# Substitutions in an antibody Fv against coronamic acid synthetase

The starting design was a 228-residue antibody Fv, modelled against coronamic acid synthetase from Pseudomonadota (possibly a single domain of the enzyme). All structures and binding outcomes here were computed, and none came from an assay.

Target: MTEQVFRSIDHVAYATRDAARAAAFYEALGFEKIVDAQPIEAFGVHITKLRSPVGEIVELVEPFRDNSVVSRLLLDVEACLYHVAFRVDDMTLAGQALRAQGALTITEPMDIPYPATPAHRTMKASHMYHPSIGLFEITG

Starting design: VH: QVQLQESGPGLVKPSQTLSLTCTVSGYYIILFVFINWIRQHPGKGLEWIGYISLQVDTKYNPSLKSRVTISRDTSKNQFSLKLSSVTAADTAVYYCAREFFILFYWGQGTLVTVSS VL: DVVMTQSPLSLPVTLGQPASISCRSSQSNKNKRRSRSVEWFQQRPGQSPRLLIYGDRLMLSGVPDRFSGSGSGTDFTLKISRVEAEDVGVYYCYQSTRRSDTFGQGTKLEIK

Structure prediction before any mutation:
Amino acid sequence: MTEQVFRSIDHVAYATRDAARAAAFYEALGFEKIVDAQPIEAFGVHITKLRSPVGEIVELVEPFRDNSVVSRLLLDVEACLYHVAFRVDDMTLAGQALRAQGALTITEPMDIPYPATPAHRTMKASHMYHPSIGLFEITG
Amino acid sequence: QVQLQESGPGLVKPSQTLSLTCTVSGYYIILFVFINWIRQHPGKGLEWIGYISLQVDTKYNPSLKSRVTISRDTSKNQFSLKLSSVTAADTAVYYCAREFFILFYWGQGTLVTVSS
Amino acid sequence: DVVMTQSPLSLPVTLGQPASISCRSSQSNKNKRRSRSVEWFQQRPGQSPRLLIYGDRLMLSGVPDRFSGSGSGTDFTLKISRVEAEDVGVYYCYQSTRRSDTFGQGTKLEIK
């Protein structure tokens, strides 16, 4: 019996050249900033997260160097959709199940240093790809 | 899986235009795809020539910019490299490589010899 | 234009021993400061290159964990903790900028 792999959509991520300006747009619409410009050195980006009044998360991904994970995406545009991230219970088992369904793991699960993450509950992320849905992320 | 295959004449005479085609199979449909052309001179290292995005934006190595054109045929999912006014110094193995997110996949390469 | 300088250019290593390859990126002549990073490619004999490391330390899936990358400022390092026979080949650092992308000269790794 196959268990449910995706628990929920954790966030929708946008690449942007100016996360502060984008965040201000969302804040004017009632979103609350819950992570402010957190650096993720391996990805070359700052991450800003905003929560909507109904609990949905938008993630703003801003490069701080030329060869960040989003720099090519932002060559000719100020902002664009980057990926959807799905929450999973177990990163290893979810990765295995998704690869069995034809997905490709691009980066292995990696710890993400969120300021509010409890010490016993590490937040990991893995970029993945499937031909039918494109680039996505799993987190857990 | 995505595969790339370079094709074109293996021998080109000096002063002519070198013309190569990169055929992409096992197609992925995504927004951040770039097709790069890179060459490797005999017994030497890699030299980046330029790229074209799916939006048909190009960037070229400044040292080659006056002689190079990279283009896309949207109906055939093929990409071409043209290098004009070639000399023996342009003899090299020519690669196309697909850049997708943080991935970089290379074709097999094709040797082009510039000789009379 | 950025110049990528690799050291050493030739690296004979005893099987099972560690190896370290350095890459230095030149600065722009405009004196602007930007945090920059490199990619590392491997080219085995007779094969096309393949990407090992993105952004100086991000390991791609399928790359053996004996490979690692690090870097600071303009200096970057690729390390192999224990060289195996399949690691023979040429290693290139690579940097993308707004004007151009540039490869280092390559470091040829050989087994003694």

Binder residues are marked heavy or light and numbered sequentially along each chain; unmarked residues belong to the target.

CDR-H3 lay against a largely hydrophobic patch including Val69, Tyr82, Ile106 and Leu135, while CDR-H1 reached Leu73, Leu75 and Tyr129. Heavy Glu99 and light Asp101 formed salt bridges with Arg72. CDR-L1 and light Tyr54 held the loop around Asp66 and Asn67, and CDR-L2 ran from Ala42 and Phe43 to the Thr105–Glu108 stretch.

## Round 1

Heavy aspartate 57 to lysine, heavy isoleucine 102 to valine and light serine 61 to histidine came together. The aspartate had sat near Asp76, the isoleucine against Val69 and Ile106, and the serine along Thr105, Ile106 and Glu108.

The result was a better predicted binder and became the running best. Heavy Lys57 formed a salt bridge with Asp76, heavy Val102 kept only Val69, and light His61 preserved the serine's contacts. Light Met59 gained a backbone hydrogen bond with Glu108. Turning repulsion into attraction at Asp76 plausibly helped, though no substitution was isolated.

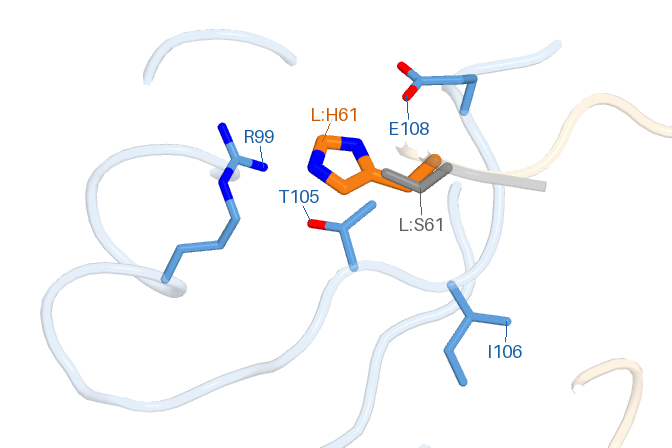
Light serine 61 to histidine beside Arg99, Thr105, Ile106 and Glu108, with the old side chain gray, the new one orange and target residues blue. Throughout, dashed lines are the polar contacts of just the one model drawn; the discussion ignores those that don't recur across predictions.

## Round 2

Light serine 96 to phenylalanine enlarged a CDR-L3 residue that had only grazed Asp66 and Arg72.

Predicted binding was about the same, and the running best stood. The ring rested against Asp66, Asn67 and Arg72, but heavy Lys57 lost its salt bridge to Asp76, perhaps cancelling any gain.

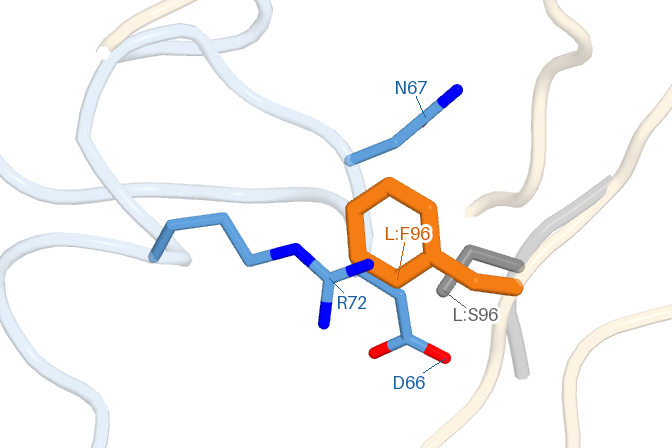
Light serine 96 to phenylalanine with Asp66, Asn67 and Arg72.

## Round 3

Light arginine 34 to histidine was paired with light leucine 60 to asparagine. In the running best, the arginine leaned on Phe64 and the leucine brushed Ile106 through Glu108.

The pair underperformed in silico and was dropped. Light His34 only skimmed the target and light Asn60 had no lasting contact. The light Met59 bond to Glu108 and the light Arg57 contact with Ala42 also disappeared, suggesting a loosened CDR-L2.

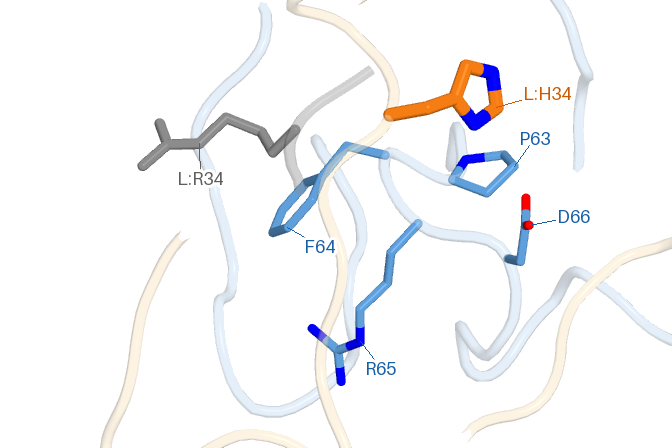
Light arginine 34 to histidine near Pro63, Phe64, Arg65 and Asp66, with the old binder laid onto the new pose.

## Round 4

Heavy tyrosine 105 to serine accompanied light leucine 58 to histidine. The tyrosine had just reached Leu104, and the leucine had nestled against Phe43 and Thr107.

This variant was predicted to bind worse and was set aside. Heavy Ser105 made no stable contact, and light His58 turned to Ala42 and Met110. Light Glu39 and light Tyr54 lost their hydrogen bonds to Asn67. A polar ring may have suited the surface at Phe43 less well than leucine.

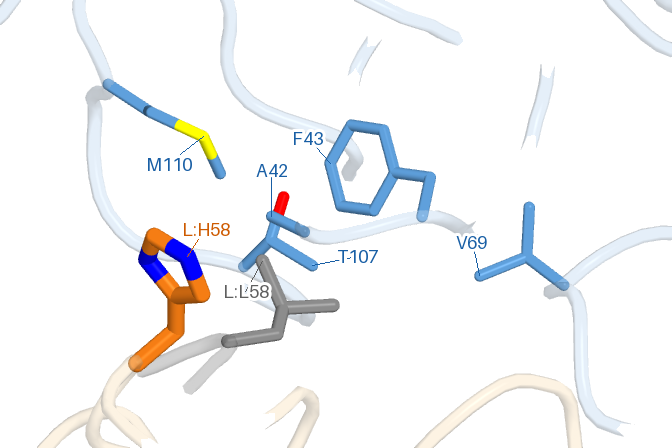
Light leucine 58 to histidine among Ala42, Phe43, Thr107 and Met110.

## Round 5

This round combined heavy isoleucine 30 to tyrosine, heavy phenylalanine 32 to leucine and light leucine 60 to phenylalanine. Heavy Phe32 had touched Leu73, light Leu60 lay at the interface's edge, and heavy Ile30 no longer held a steady contact.

The design was a far poorer predicted binder and was discarded. Heavy Leu32 still met Leu73, but neither new aromatic ring engaged the target. The likelier cost was indirect, since light Glu39 lost its hydrogen bond to Asn67 and light Tyr54 its bonds to the Asn67 and Ser68 backbone.

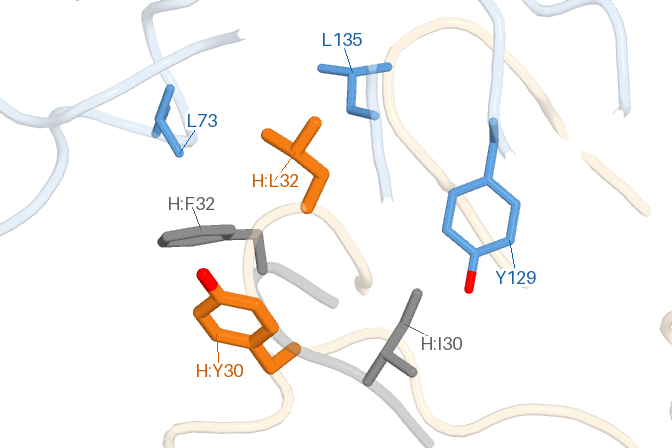
Heavy phenylalanine 32 to leucine and heavy isoleucine 30 to tyrosine, with Leu73, Tyr129 and Leu135.

## Round 6

The substitutions were heavy tyrosine 28 to histidine, heavy phenylalanine 32 to tyrosine and heavy phenylalanine 101 to serine. Heavy Tyr28 had no consistent partner by then, heavy Phe32 touched Leu73, and heavy Phe101 sat among Val69, Tyr82, Ile106, His127 and Leu135.

The combination was inferior by the score and was not kept. Heavy His28 reached Ser132, and heavy Tyr32 left Leu73. Heavy Ser101 hydrogen-bonded to Tyr82 and the Val69 backbone, which probably could not replace a ring filling that hydrophobic pocket.

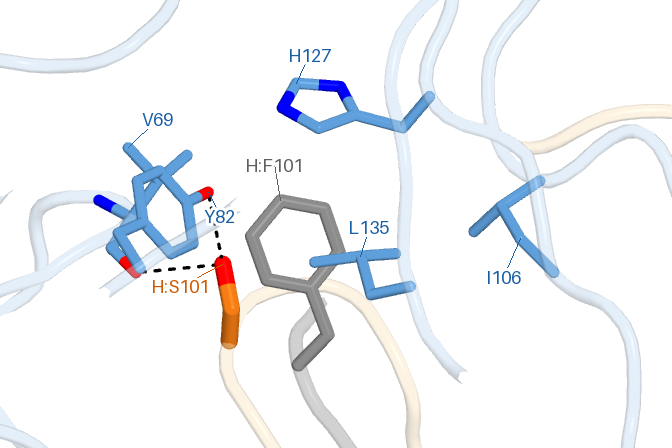
Heavy phenylalanine 101 to serine among Val69, Tyr82, Ile106, His127 and Leu135.

## Round 7

Heavy isoleucine 30 to serine and heavy glutamate 99 to tyrosine joined light leucine 58 to threonine. The isoleucine had no regular partner, the glutamate paired with Arg72, and the leucine covered Phe43 and Thr107.

Predicted binding was worse, leaving the running best in place. Heavy Tyr99 lay against Arg72 and hydrogen-bonded to it, while heavy Ser30 and light Thr58 made no lasting contact. Threonine may have been too short to reach Phe43, though the substitutions' separate effects were unresolved.

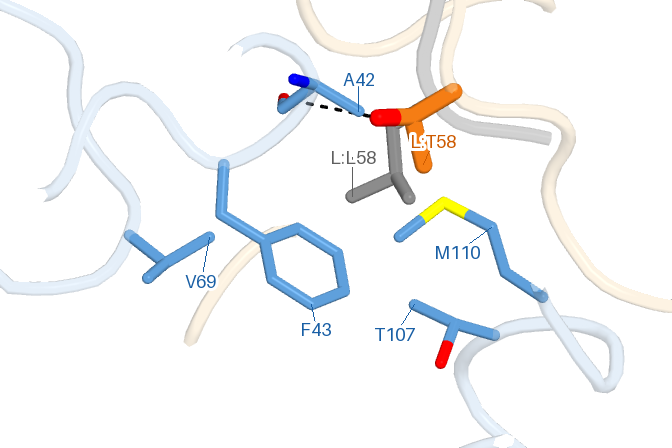
Light leucine 58 to threonine with Ala42, Phe43, Thr107 and Met110.

## Round 8

Light tyrosine 54 to tryptophan came with light leucine 58 to tyrosine. The framework tyrosine had touched Val69 and hydrogen-bonded to the Asn67 and Ser68 backbone, and the leucine had met Phe43 and Thr107.

The variant underperformed in silico and was abandoned. Light Trp54 moved to Phe43, Thr107 and Met110, while light Tyr58 lay against Ala42 and Met110. The bulkier rings apparently rearranged this corner at the expense of the hydrogen bonds to the loop.

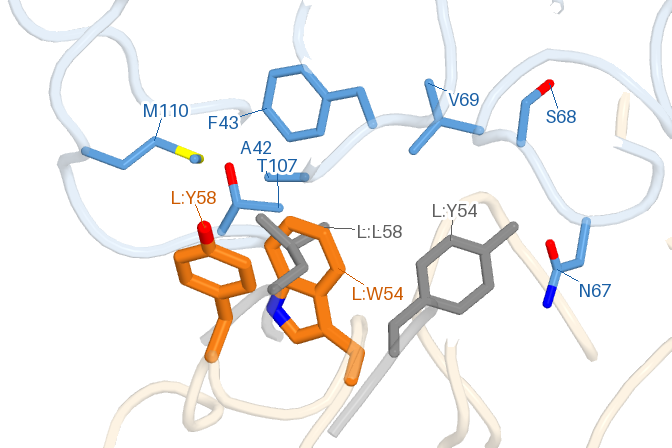
Light tyrosine 54 to tryptophan and light leucine 58 to tyrosine, with Phe43, Asn67, Ser68, Thr107 and Met110.

## Round 9

Heavy glutamate 99 to tyrosine was made alone, replacing a salt-bridge partner of Arg72.

It was superior by the score and became the running best. The ring lay against Arg72, light Tyr54 gained a hydrogen bond to that arginine, and heavy Tyr27 reached Tyr129. Heavy Lys59 also no longer sat close to the like charge of Arg72. Aromatic rings pair well with arginine, which may have outweighed the lost salt bridge. The round 7 setback therefore probably involved the accompanying substitutions.

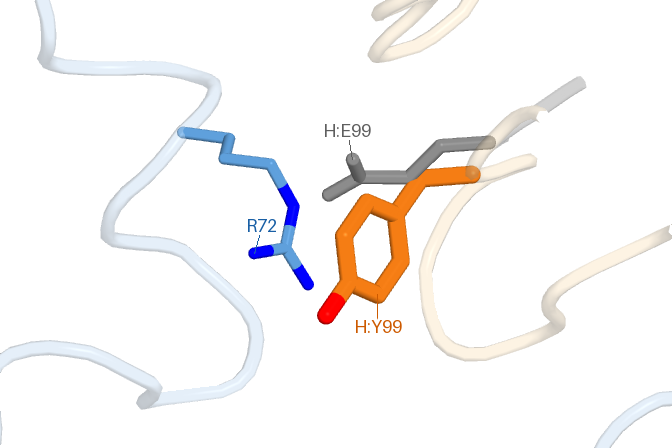
Heavy glutamate 99 to tyrosine beside Arg72.

## Round 10

Heavy phenylalanine 101 to asparagine was combined with light tyrosine 54 to phenylalanine. The former residue had filled the pocket by Tyr82, and the latter had hydrogen-bonded to Arg72 and the Asn67 and Ser68 backbone.

The design was predicted to bind far worse and was rejected. Heavy Asn101 retained only Ile106 and Leu135. Light Phe54 still lay along the loop but, lacking a hydroxyl, made no hydrogen bonds. Either loss could have driven the decline.

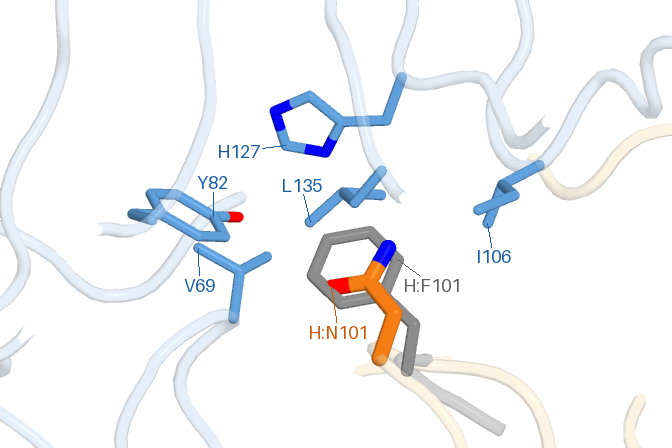
Heavy phenylalanine 101 to asparagine with Val69, Tyr82, Ile106, His127 and Leu135.

## Round 11

Light arginine 33 to asparagine replaced a CDR-L1 residue that had formed a salt bridge with Glu62.

The variant was about level in silico and was not adopted. Light Asn33 had no persistent contact, so the bridge seemed to contribute little, as is common for charge pairs exposed to water.

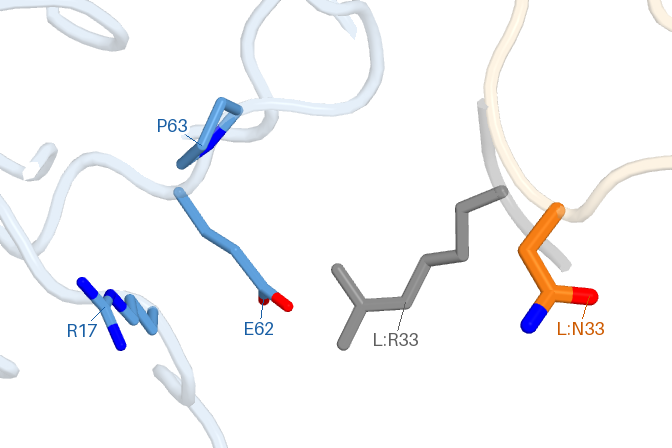
Light arginine 33 to asparagine near Arg17, Glu62 and Pro63.

## Round 12

Heavy tyrosine 99 to phenylalanine, heavy phenylalanine 100 to isoleucine and light leucine 58 to threonine were made together. The old residues had touched Arg72, Tyr129, and Phe43 with Thr107, respectively.

A poorer predicted binder resulted, and it was dropped. Both heavy positions kept their partners, but light Thr58 reached only Thr107, and light Tyr54 lost its hydrogen bond to Arg72. As in round 7, leaving Phe43 uncovered may have contributed.

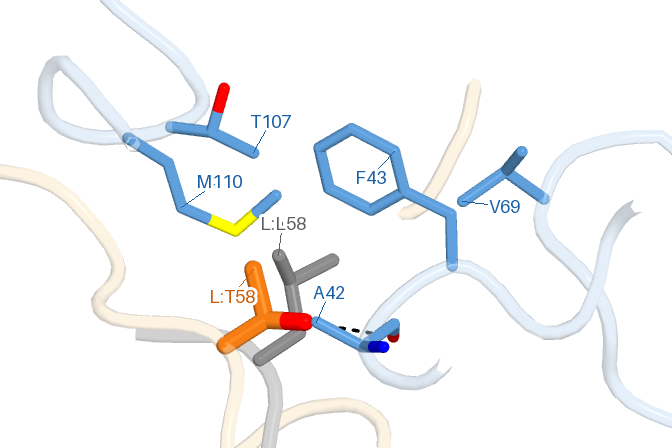
Light leucine 58 to threonine shown with Ala42, Phe43, Thr107 and Met110.

## Round 13

Heavy leucine 103 to isoleucine came with light arginine 57 to threonine and light histidine 61 to phenylalanine. The leucine had touched Ile106 and the arginine Glu41 and Ala42, while the histidine hydrogen-bonded to Glu108 and the Ile106 backbone.

The set was far inferior by the score and was discarded. Heavy Ile103 kept Ile106, but light Thr57 merely brushed Ala42. Light Phe61 met Arg99 and Thr105 and kept the backbone bond, yet lost Glu108. A weaker CDR-L2 grip and the loss of the heavy Lys57 bridge to Asp76 were plausible causes.

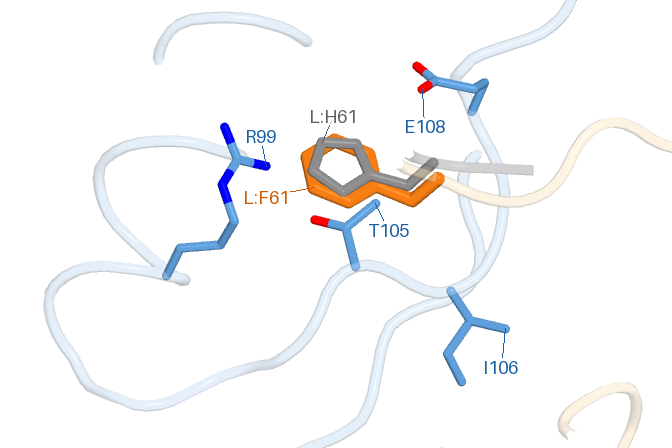
Light histidine 61 to phenylalanine beside Arg99, Thr105, Ile106 and Glu108.

## Round 14

Light glycine 55 to methionine added a side chain where CDR-L2 had passed lightly by Ala42, Arg65 and Asn67.

On its own, this made a far poorer predicted binder, which was not kept. Light Met55 pressed against Asn67 and Ser68, the pose shifted, and light Glu39 lost its hydrogen bond to Asn67. There was probably too little room for a long side chain.

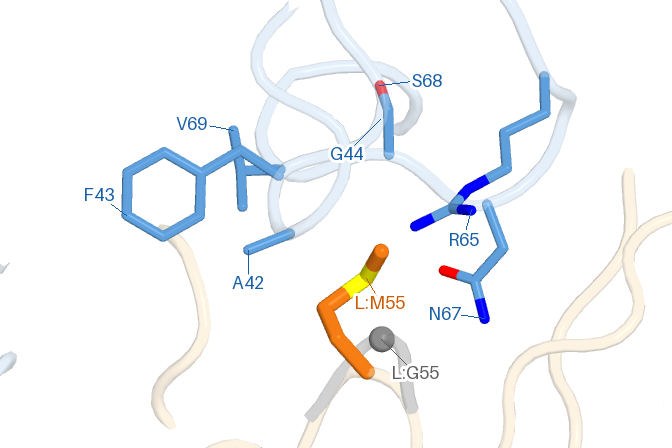
Light glycine 55 to methionine among Ala42, Arg65, Asn67 and Ser68.

## Round 15

Heavy phenylalanine 32 to histidine was paired with heavy serine 53 to arginine. The phenylalanine had rested on Leu73, and the serine had no steady contact.

The pair outperformed in silico and became the running best. Heavy His32 kept Leu73, while heavy Arg53 lay along Leu75 and formed a salt bridge with Asp76. Heavy Phe101 gained a backbone hydrogen bond to Arg72. Arginine's long aliphatic stem and charged tip plausibly suited a leucine beside an aspartate, although neither substitution was tested alone.

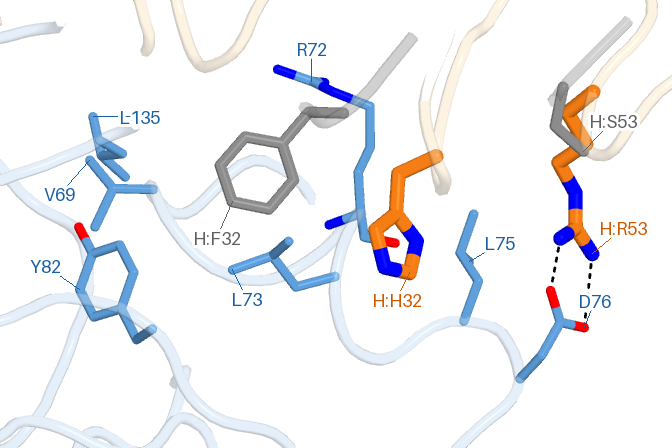
Heavy phenylalanine 32 to histidine and heavy serine 53 to arginine, with Arg72, Leu73, Leu75 and Asp76.

## Round 16

Heavy leucine 54 to tyrosine accompanied light serine 96 to phenylalanine. The leucine had grazed Asp76, and the serine now had no stable partner.

This design was predicted to bind worse and was set aside. Heavy Tyr54 found no lasting contact, and light Phe96 met Arg72 and Leu75. Heavy Phe101 lost its bond to Arg72 and light Tyr54 its packing there. As in round 2, the added ring seemed to trade existing contacts for new ones.

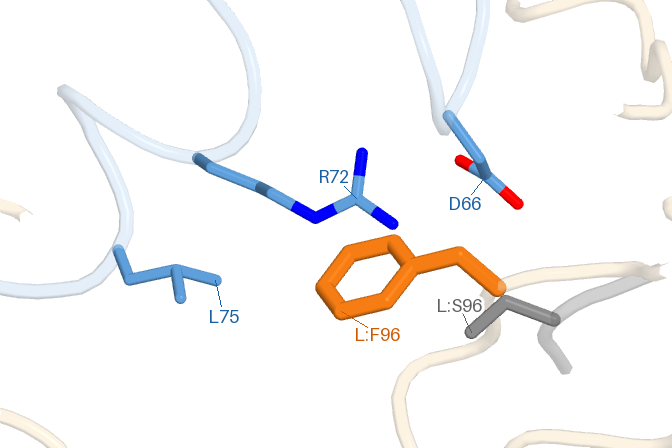
Light serine 96 to phenylalanine with Asp66, Arg72 and Leu75.

## Round 17

Heavy phenylalanine 101 to glycine came with light methionine 59 to arginine. The phenylalanine had occupied the hydrophobic pocket, and the methionine had shared a backbone hydrogen bond with Glu108.

The variant underperformed in silico by a wide margin and was rejected. Heavy Gly101 only skimmed Leu135, light Arg59 scarcely reached Ile106, and the pose shifted, with heavy Lys57 losing its bridge to Asp76. Removing the anchoring ring was the likeliest cause.

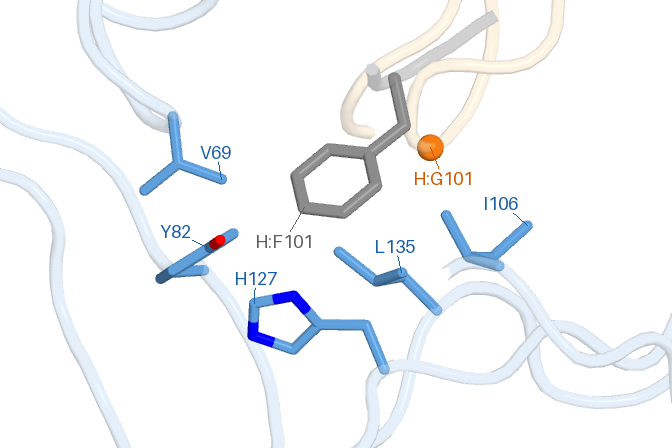
Heavy phenylalanine 101 to glycine among Val69, Tyr82, Ile106, His127 and Leu135.

## The best design

The round 15 design was best overall, a far better predicted binder than the start, with a confidently modelled interface. It carried heavy His32, Arg53, Lys57, Tyr99 and Val102, together with light His61.

Final design: VH: QVQLQESGPGLVKPSQTLSLTCTVSGYYIILHVFINWIRQHPGKGLEWIGYIRLQVKTKYNPSLKSRVTISRDTSKNQFSLKLSSVTAADTAVYYCARYFFVLFYWGQGTLVTVSS VL: DVVMTQSPLSLPVTLGQPASISCRSSQSNKNKRRSRSVEWFQQRPGQSPRLLIYGDRLMLHGVPDRFSGSGSGTDFTLKISRVEAEDVGVYYCYQSTRRSDTFGQGTKLEIK

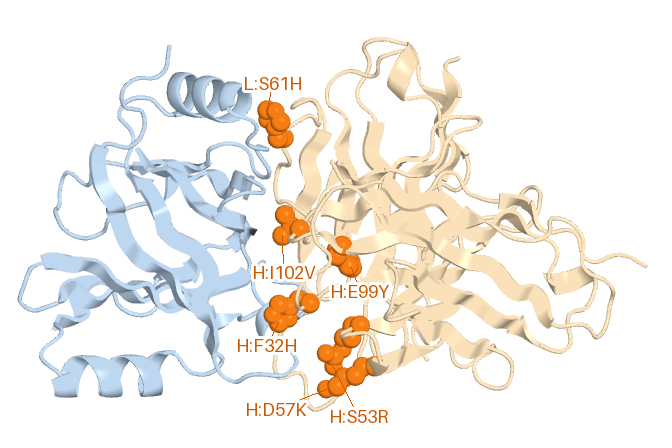
The whole final complex, with the target pale blue, the binder pale orange and side chains differing from the start as orange spheres.

## What this target wants

The predictions favored a large hydrophobic ring at heavy 101, in the pocket of Val69, Tyr82, Ile106, His127 and Leu135. They also favored tyrosine at heavy 99 against Arg72, and positive side chains at heavy 53 and 57 facing Asp76.

On the light chain, the favored pattern was Tyr54 and Glu39 hydrogen-bonding to the Asn67 loop, glycine at 55, leucine at 58 against Phe43, and a hydrogen-bonding side chain at 61 beside Glu108. Most of these preferences were inferred from combined substitutions; only heavy Tyr99 and light Gly55 were tested in isolation.

The predictions argued against small or polar residues at heavy 101, an acidic residue near Asp76, bulk at light 55, and changes that broke the hydrogen bonds to Asn67. Extra rings at the margins, such as heavy 30 and 54 or light 60 and 96, brought no predicted gain in the designs that carried them.